Antibody Fv variants against a DUF2789 domain-containing protein

The site on this DUF2789 domain-containing protein from Betaproteobacteria mixes nonpolar side chains with amides and carboxylates across helices and loops. A binder must cover the nonpolar surface while compensating the polar groups for the water they lose.

Target sequence: MQPGHHRLQELFEQLGLPSAPEAIDAFITRHRPTSLGCALPDAPVWTPAQASFLREAIAADADWALPAEWLGQALCQPLPEG

Starting heavy and light variable domains: VH: QVQLQESGPGLVKPSETLSLTCTVSGFSISSYHLHWVRQAPGKGLEWLGVILPEGRAEYNTPFTSRLTISVDTSKNQFSLKLSSVTAADTAVYYCARMKALALDHWGQGTLVTVSS VL: EIVLTQSPDFQSVTPKEKVTITCRASQSVESFLHWYQQKPDQSPKLLIKHASTLESGIPSRFSGSGSGTDFTLTINSLEAEDAATYYCQQSYDVSPTFGQGTKLEIK

Predicted complex (target, then binder):
């Protein structure tokens, strides 16, 4: 992994989305019900361009991979105890 | 400071291959999608293609048989080769960076003339 | 392919006037539409991103509005240096496309 990985806020900026911490929380809360069980790029919320960016971020395993994995856990995976 | 700069021959003979390089600085080439766009004299902007960090390219449909875009991450460069050129390929060629799904930085452009 | 159609193709305007340029998309692009300014013999410059967000360093006389298929770029009090060609561009689809351009000339 490279030092200085991009943060989740920067990923939201790259996707053209509001990126303040409360906006990110609201986005996840709003879209989690329809995203559970998807691979992150396949979630219905994304435009074709956003999905393509996320797919590449995961495949490249580089600067964007860590925040994409974090978003996938938060948006698309069941809570550990919930 | 983000910079992109196109370089390559300004004159190419018909049927030969147009070859350009974009050298970037001020950002990691592996963090962004990089695009080629051209503009024929007096005409609008025409998207040619994009190179992804892993080296996979996507091309505008009319160019899929003639266009190759590649990247050399060790040199912070990406390149365009357009084969079998004609006078219709005379244009200013721009490289550009896509950030937040917008082309936020462009090179200065280089005119390539296709002439006998 | 998402086709972007701008209006007008060209317009001759007087300084200090309000200028409005439109861009219409052949299908919804939501808010993923951007505006560029290209002055003669220069590279395009990003003005407005995501329909209405002004890029850093761009004068506040520029504004953008719209969503879906209909978008507007507005210059509220035209300056002489605003003589340029303006392009819209969508990033909703993997393959971006540009409008045909709107040329503004100063009278």
């Amino acid at each position: 992994m490279q030092p200085g990985h991009h943060r989740l806020q920067e990923l939201f900026e790259q996707l053209g989305l509001p990126s303040a911490p409360e906006a990110i929380d609201a986005f996840i809360t709003r879209h989690r019900p329809t995203s559970l069980g998807c691979a992150l790029p396949d979630a219905p919320v994304w435009t074709p361009a956003q999905a393509s960016f996320l797919r590449e971020a995961i495949a490249a395993d580089a600067d964007w991979a860590l925040p994409a994995e974090w978003l996938g856990q938060a948006l698309c995976q069941p809570l550990p105890e919930g | 400071q983000v910079q992109l700069q196109e370089s390559g021959p300004g004159l190419v003979k018909p049927s030969e291959t147009l070859s350009l390089t974009c050298t970037v600085s001020g950002f990691s080439i592996s963090s962004y999608h990089l695009h080629w766009v051209r503009q024929a004299p007096g005409k609008g902007l025409e998207w040619l293609g994009v190179i992804l960090p892993e080296g996979r390219a996507e091309y505008n449909t009319p160019f899929t048989s003639r266009l190759t875009i590649s990247v050399d991450t060790s040199k912070n460069q990406f390149s365009l080769k357009l084969s079998s050129v004609t006078a219709a390929d005379t244009a200013v060629y721009y490289c550009a960076r896509m950030k937040a799904l917008a082309l936020d930085h462009w090179g200065q452009g280089t005119l390539v003339t296709v002439s006998s | 392919e998402i086709v972007l159609t701008q209006s007008p193709d060209f317009q001759s305007v007087t300084p200090k006037e309000k200028v409005t340029i439109t861009c219409r998309a052949s299908q919804s692009v939501e808010s993923f539409l951007h505006w560029y300014q290209q002055k003669p013999d220069q590279s395009p410059k990003l003005l407005i991103k995501h329909a209405s967000t002004l890029e850093s360093g761009i004068p506040s006389r520029f504004s953008g509005s719209g969503s879906g298929t209909d978008f507007t770029l507005t210059i509220n009090s035209l300056e002489a240096e605003d003589a340029a060609t303006y392009y819209c561009q969508q990033s909703y689809d993997v393959s971006p496309t540009f409008g045909q351009g709107t040329k503004l000339e100063i009278k």

Residues are numbered sequentially along each chain, not by an antibody scheme, and the labels heavy and light mark binder residues. All structures and outcomes here are computed predictions, and none has been tested experimentally. Each round mutates the best design so far and is judged against it.

1. Heavy K99->L replaces a CDR-H3 lysine that only grazes target Q14. The calculation disfavors the mutation, and the starting design stays. No reliable binding pose emerges. So slight a contact does not explain the result, although the lysine may help to organize its loop.

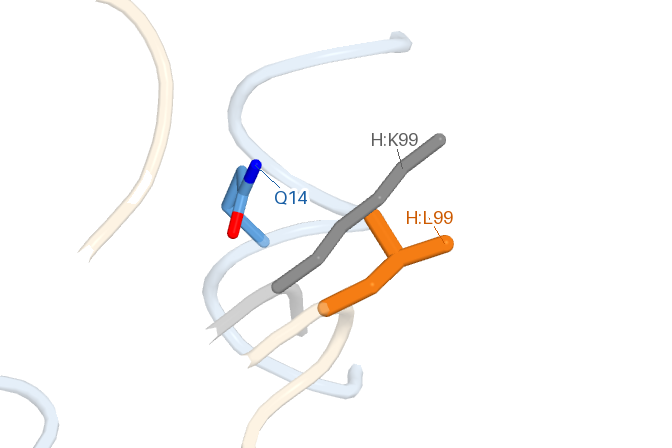
Heavy K99->L beside target Q14, with the old side chain in gray, the new one in orange and target residues in blue. Each close-up shows one of several predicted models, with close polar atoms joined by dashes; the description keeps to bonds found in a majority of the models.

2. Heavy S28->N and heavy L101->M change a CDR-H1 serine at the edge of target D63 and a CDR-H3 leucine resting on target L15. The calculation is essentially indifferent to the pair, which is not kept. The asparagine remains marginal, while the methionine reaches target L15, A49 and Q50. A backbone hydrogen bond from heavy A100 to target Q14 is lost, perhaps offsetting the wider packing.

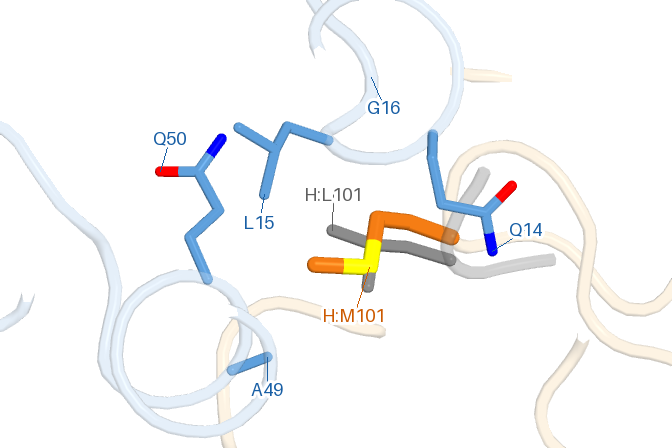
Heavy L101->M with target Q14, L15, G16, A49 and Q50.

3. Light E30->T removes a CDR-L1 carboxylate that lies just within reach of target T47. This variant is disfavored and set aside. It cannot be placed on the target with confidence, and the glutamate's faint contact offers no clear reason.

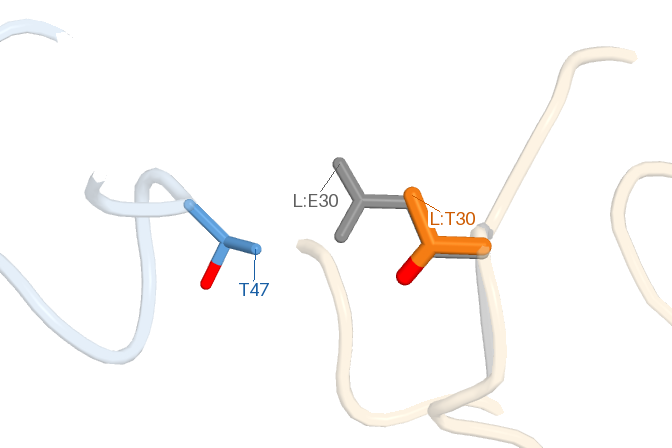
Light E30->T next to target T47.

4. Heavy E54->T replaces a CDR-H2 glutamate that sits close to target E56, another acid. The mutation is favored by the calculation and is carried forward. Threonine forms a hydrogen bond with target E56 and lies against target A59 and A60. The likely gain comes from exchanging charge repulsion for a neutral hydrogen bond donor, with a methyl group suited to the neighboring alanines.

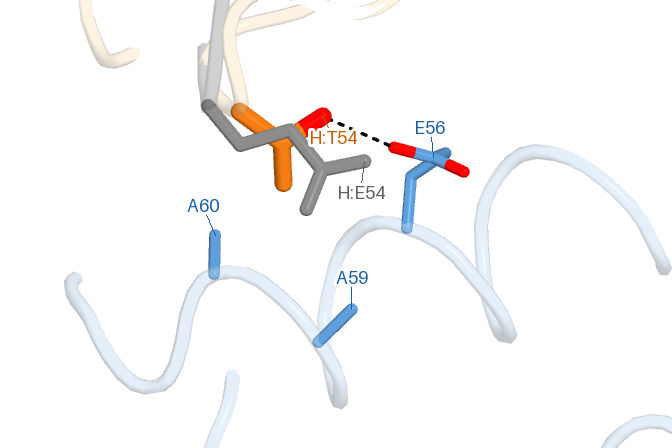
Heavy E54->T with target E56, A59 and A60.

5. Heavy H33->Y enlarges a CDR-H1 ring that leans on target F53. The result is about level with the best design so far, so histidine stays. Tyrosine keeps that contact and adds a hydrogen bond to the backbone of target S52. Either ring seems adequate, and the new bond may only repay the cost of taking the hydroxyl out of water.

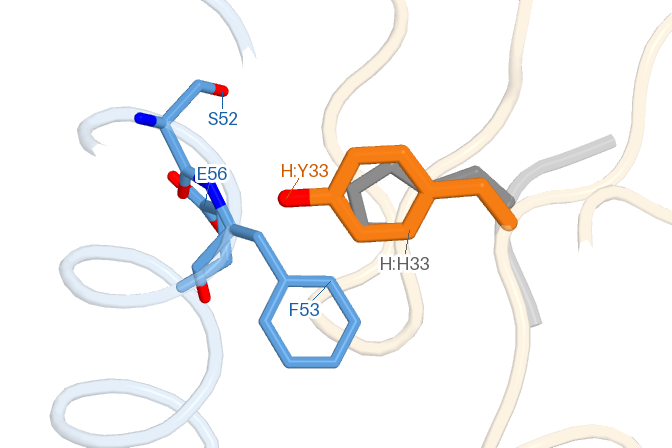
Heavy H33->Y with target S52, F53 and E56.

6. Heavy L52->Y and heavy K99->Q alter a CDR-H2 leucine lying against target E56 and the lysine bordering target Q14. The calculation strongly disfavors the combination, and neither mutation is retained. No dependable pose is found. Losing the lysine is a plausible cause given round 1, but the tyrosine's share cannot be separated.

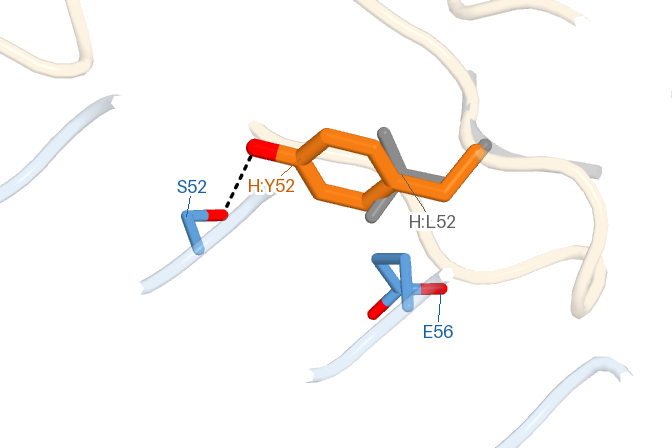
Heavy L52->Y near target S52 and E56.

7. Light Y92->N replaces a CDR-L3 tyrosine that covers target T47 and P48 and makes backbone hydrogen bonds with target T47 and A49. The mutation is strongly disfavored, and tyrosine remains. The variant has no well-defined placement. Asparagine lacks the broad ring that suits a proline surface, and losing that packing may also loosen the backbone pairing.

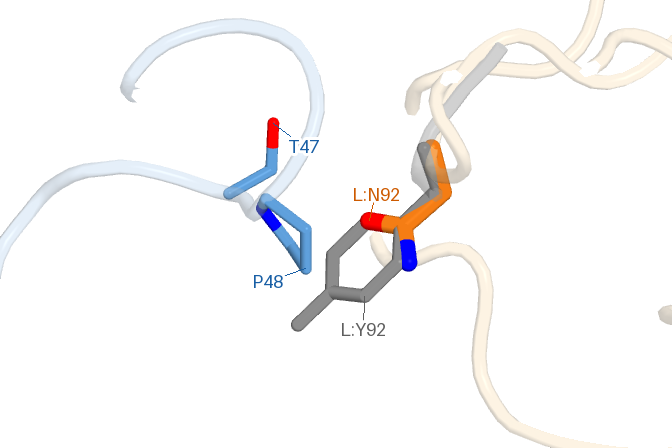
Light Y92->N with target T47 and P48.

8. Heavy A100->H puts a ring on a CDR-H3 residue that shares a backbone hydrogen bond with target Q14. The calculation disfavors it, leaving alanine in place. Histidine preserves the bond and adds packing against target E13, so the contacts do not account for the decline. Its bulk may be awkward for the loop.

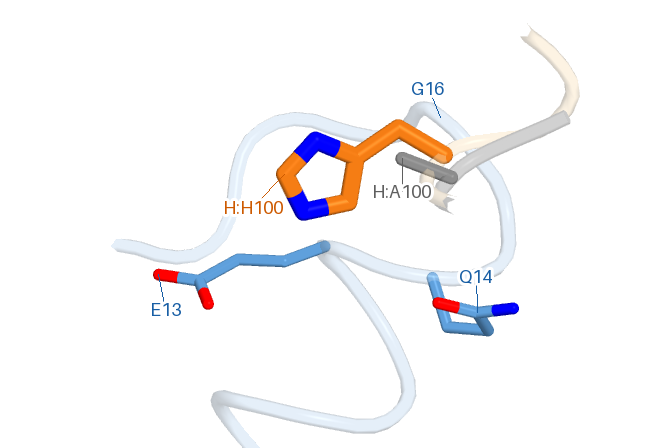
Heavy A100->H with target E13, Q14 and G16.

9. Heavy T54->H is paired with light H50->V. The threonine bonds to target E56 and touches target A59 and A60, while the CDR-L2 histidine now only skims target G16. The pair is favored, and both mutations enter the best design so far. Heavy H54 rests on target A60, and light V50 on target G16. Elsewhere, heavy S30 gains a hydrogen bond to target D63, and the backbones of heavy L101 and target Q14 form another. A small reseating of the Fv could explain this, but neither mutation can be credited alone.

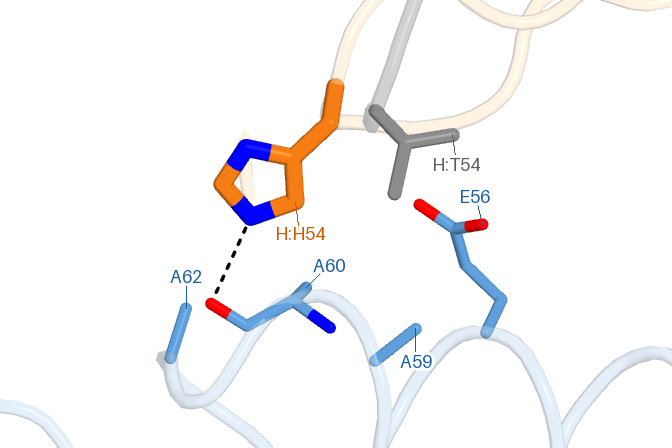
Heavy T54->H with target E56, A59, A60 and A62.

10. Light Y92->L and light V94->W change two CDR-L3 residues that contact target P48, with the tyrosine also engaging target T47 and A49. Together they are heavily disfavored and are dropped. No credible complex is predicted. Removal of the tyrosine ring may be enough, as in round 7, though the large tryptophan could also crowd the proline.

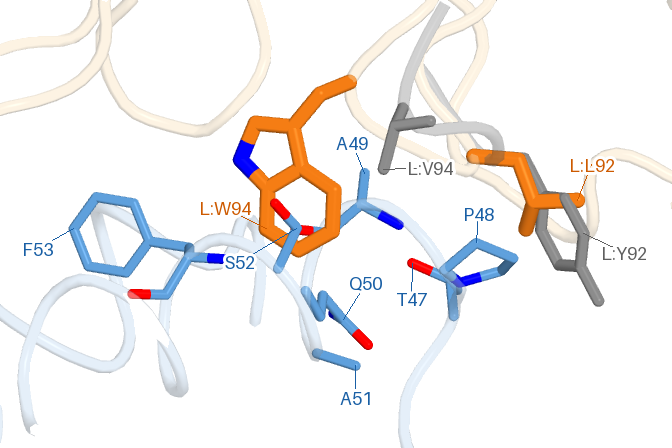
Light Y92->L and light V94->W laid onto the earlier design's pose, with target T47 through F53.

11. Heavy K99->G deletes the side chain that brushes target Q14. By a wide margin, the calculation favors keeping lysine. The glycine variant yields no trustworthy pose. Since leucine also fares poorly, the lysine's length and charge may both support CDR-H3, with glycine adding unwanted flexibility.

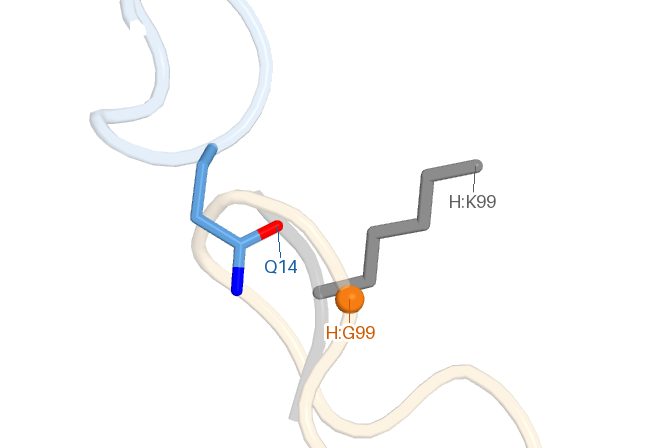
Heavy K99->G laid onto the earlier design's pose, beside target Q14.

12. Heavy Y32->A and heavy A100->L shrink a CDR-H1 tyrosine and enlarge the CDR-H3 alanine. At this stage both touch target Q14 only lightly, and the alanine also skirts target E13 and G16. The variant is strongly disfavored and discarded. Its position on the target is uncertain. Crowding at heavy position 100 would agree with round 8, but lost support from the tyrosine is also possible.

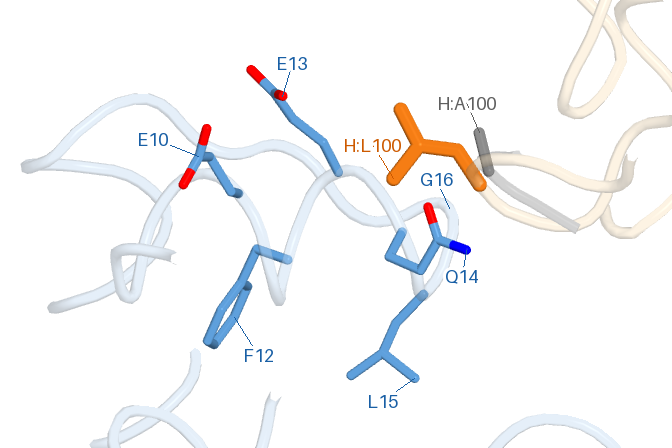
Heavy A100->L laid onto the earlier design's pose, with target E10 and F12 through G16.

13. Light S91->R and light D93->Y replace CDR-L3 residues with glancing contacts, the serine to target A49 and the aspartate to target P48 and A49. The calculation disfavors the pair, so it is not adopted. Arginine now presses against target A49 and tyrosine against target P48. These closer contacts leave the result unexplained, although added bulk or altered charge may carry a cost.

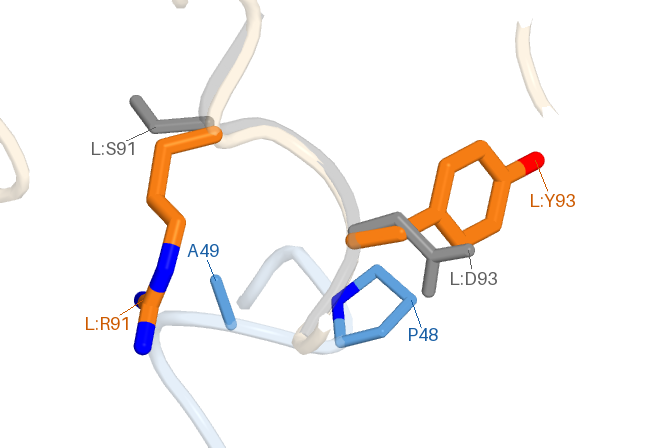
Light S91->R and light D93->Y with target P48 and A49.

14. Heavy L101->I moves the branch point of a side chain that rests on target L15, at a residue whose backbone bonds to that of target Q14. The mutation is strongly disfavored, and leucine is retained. No convincing pose results. Branching next to the backbone may disturb the local fit, which would be consistent with the apparent tolerance of unbranched methionine in round 2.

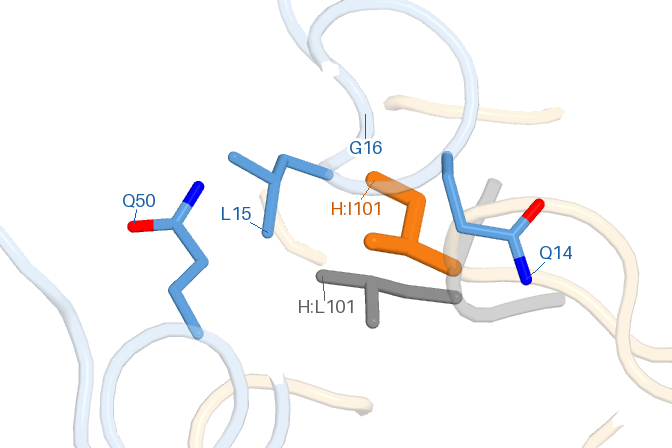
Heavy L101->I laid onto the earlier design's pose, with target Q14, L15, G16 and Q50.

15. Heavy H33->L and heavy H54->E replace the histidines that contact target F53 and A60, respectively. The calculation disfavors this pair by a large margin, and both histidines stay. The complex is not confidently modelled. Glutamate probably restores the repulsion with target E56 that round 4 removes, and losing the ring beside target F53 may add to the penalty.

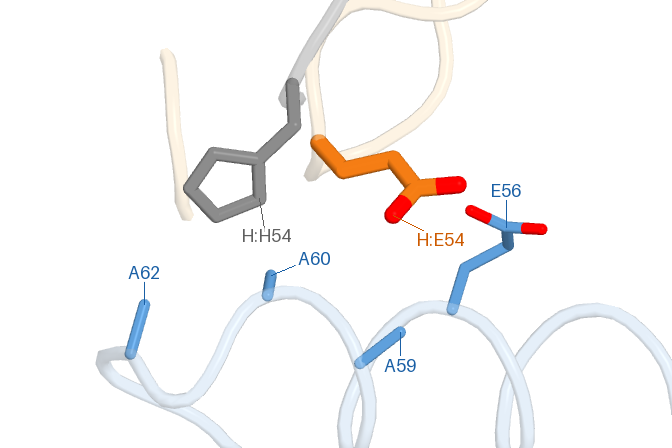
Heavy H54->E with target E56, A59, A60 and A62.

16. Heavy L52->F makes an aromatic residue of the leucine lying against target E56. Favored by the calculation, the mutation joins the best design so far. Phenylalanine contacts the same glutamate, and its flat face may cover the nonpolar stem of that side chain better. The gain comes even though heavy E58 now approaches the like charge of target E56. The similar tyrosine in round 6 may have suffered from its hydroxyl or from the accompanying loss of lysine.

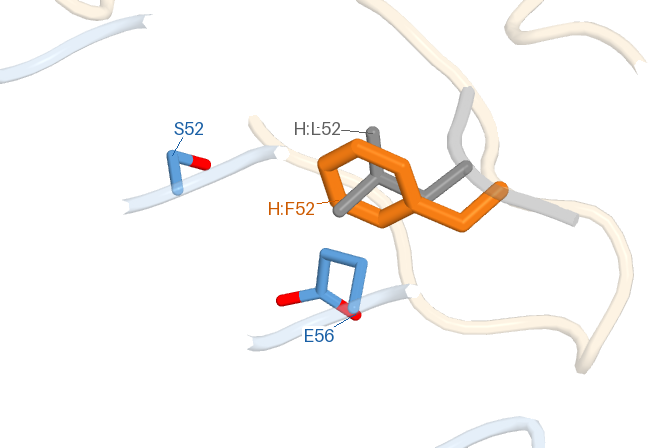
Heavy L52->F near target S52 and E56.

17. Heavy L101->R introduces a charge where leucine meets target L15 and pairs with the backbone of target Q14. This mutation is strongly disfavored and is not kept. No reliable arrangement is predicted, plausibly because a guanidinium group is costly to bury against a nonpolar side chain.

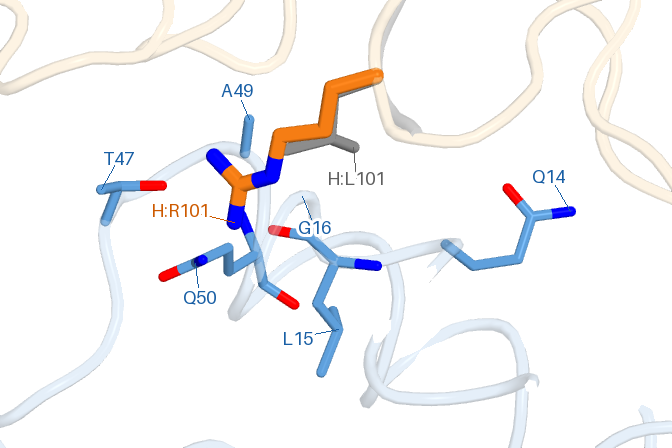
Heavy L101->R laid onto the earlier design's pose, with target Q14, L15, G16, T47, A49 and Q50.

The best design overall is that of round 16, which differs from the start by heavy L52->F, heavy E54->H and light H50->V. The calculation strongly favors it over the starting design, and its interface is predicted with moderate confidence.

Final sequences: VH: QVQLQESGPGLVKPSETLSLTCTVSGFSISSYHLHWVRQAPGKGLEWLGVIFPHGRAEYNTPFTSRLTISVDTSKNQFSLKLSSVTAADTAVYYCARMKALALDHWGQGTLVTVSS VL: EIVLTQSPDFQSVTPKEKVTITCRASQSVESFLHWYQQKPDQSPKLLIKVASTLESGIPSRFSGSGSGTDFTLTINSLEAEDAATYYCQQSYDVSPTFGQGTKLEIK

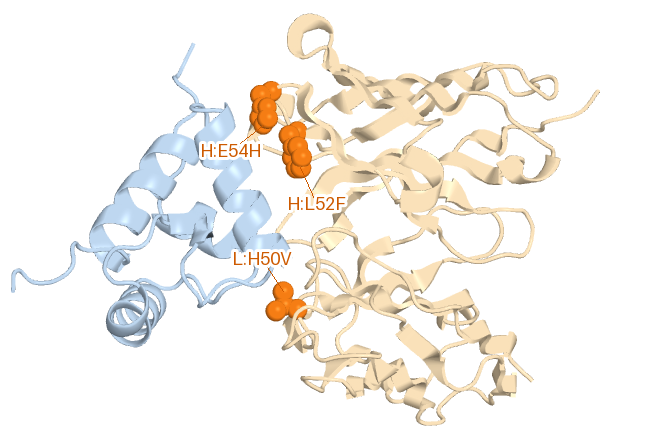
The whole final complex, with the target in pale blue, the binder in pale orange and the side chains that differ from the start as orange spheres.

Around target E56, the predictions favor phenylalanine at heavy position 52 and a nonacidic hydrogen bond donor, threonine or histidine, at heavy position 54. In the final model, heavy H54 bonds to target E56 and heavy R56 forms a salt bridge with it. Heavy S30 and S31 offer hydrogen bonds to target D63, and heavy S31 also to target H6 and W64, though these serines and the arginine are never varied. Against target F53, histidine and tyrosine serve about equally at heavy position 33.

Near target Q14 and L15, the predictions favor lysine at heavy position 99, a small residue at 100 and leucine at 101, where methionine appears tolerable. Around target T47 and P48, they favor the ring of light Y92, flanked by light F32 and V94.

The changes to avoid, by these calculations, are an acid at heavy position 54, bulk at heavy 100, charge or branching next to the backbone at heavy 101, and loss of the ring at light 92. Heavy K99 and light E30 are best retained despite their slight contact with the target, and added contact alone does not reliably improve predicted binding.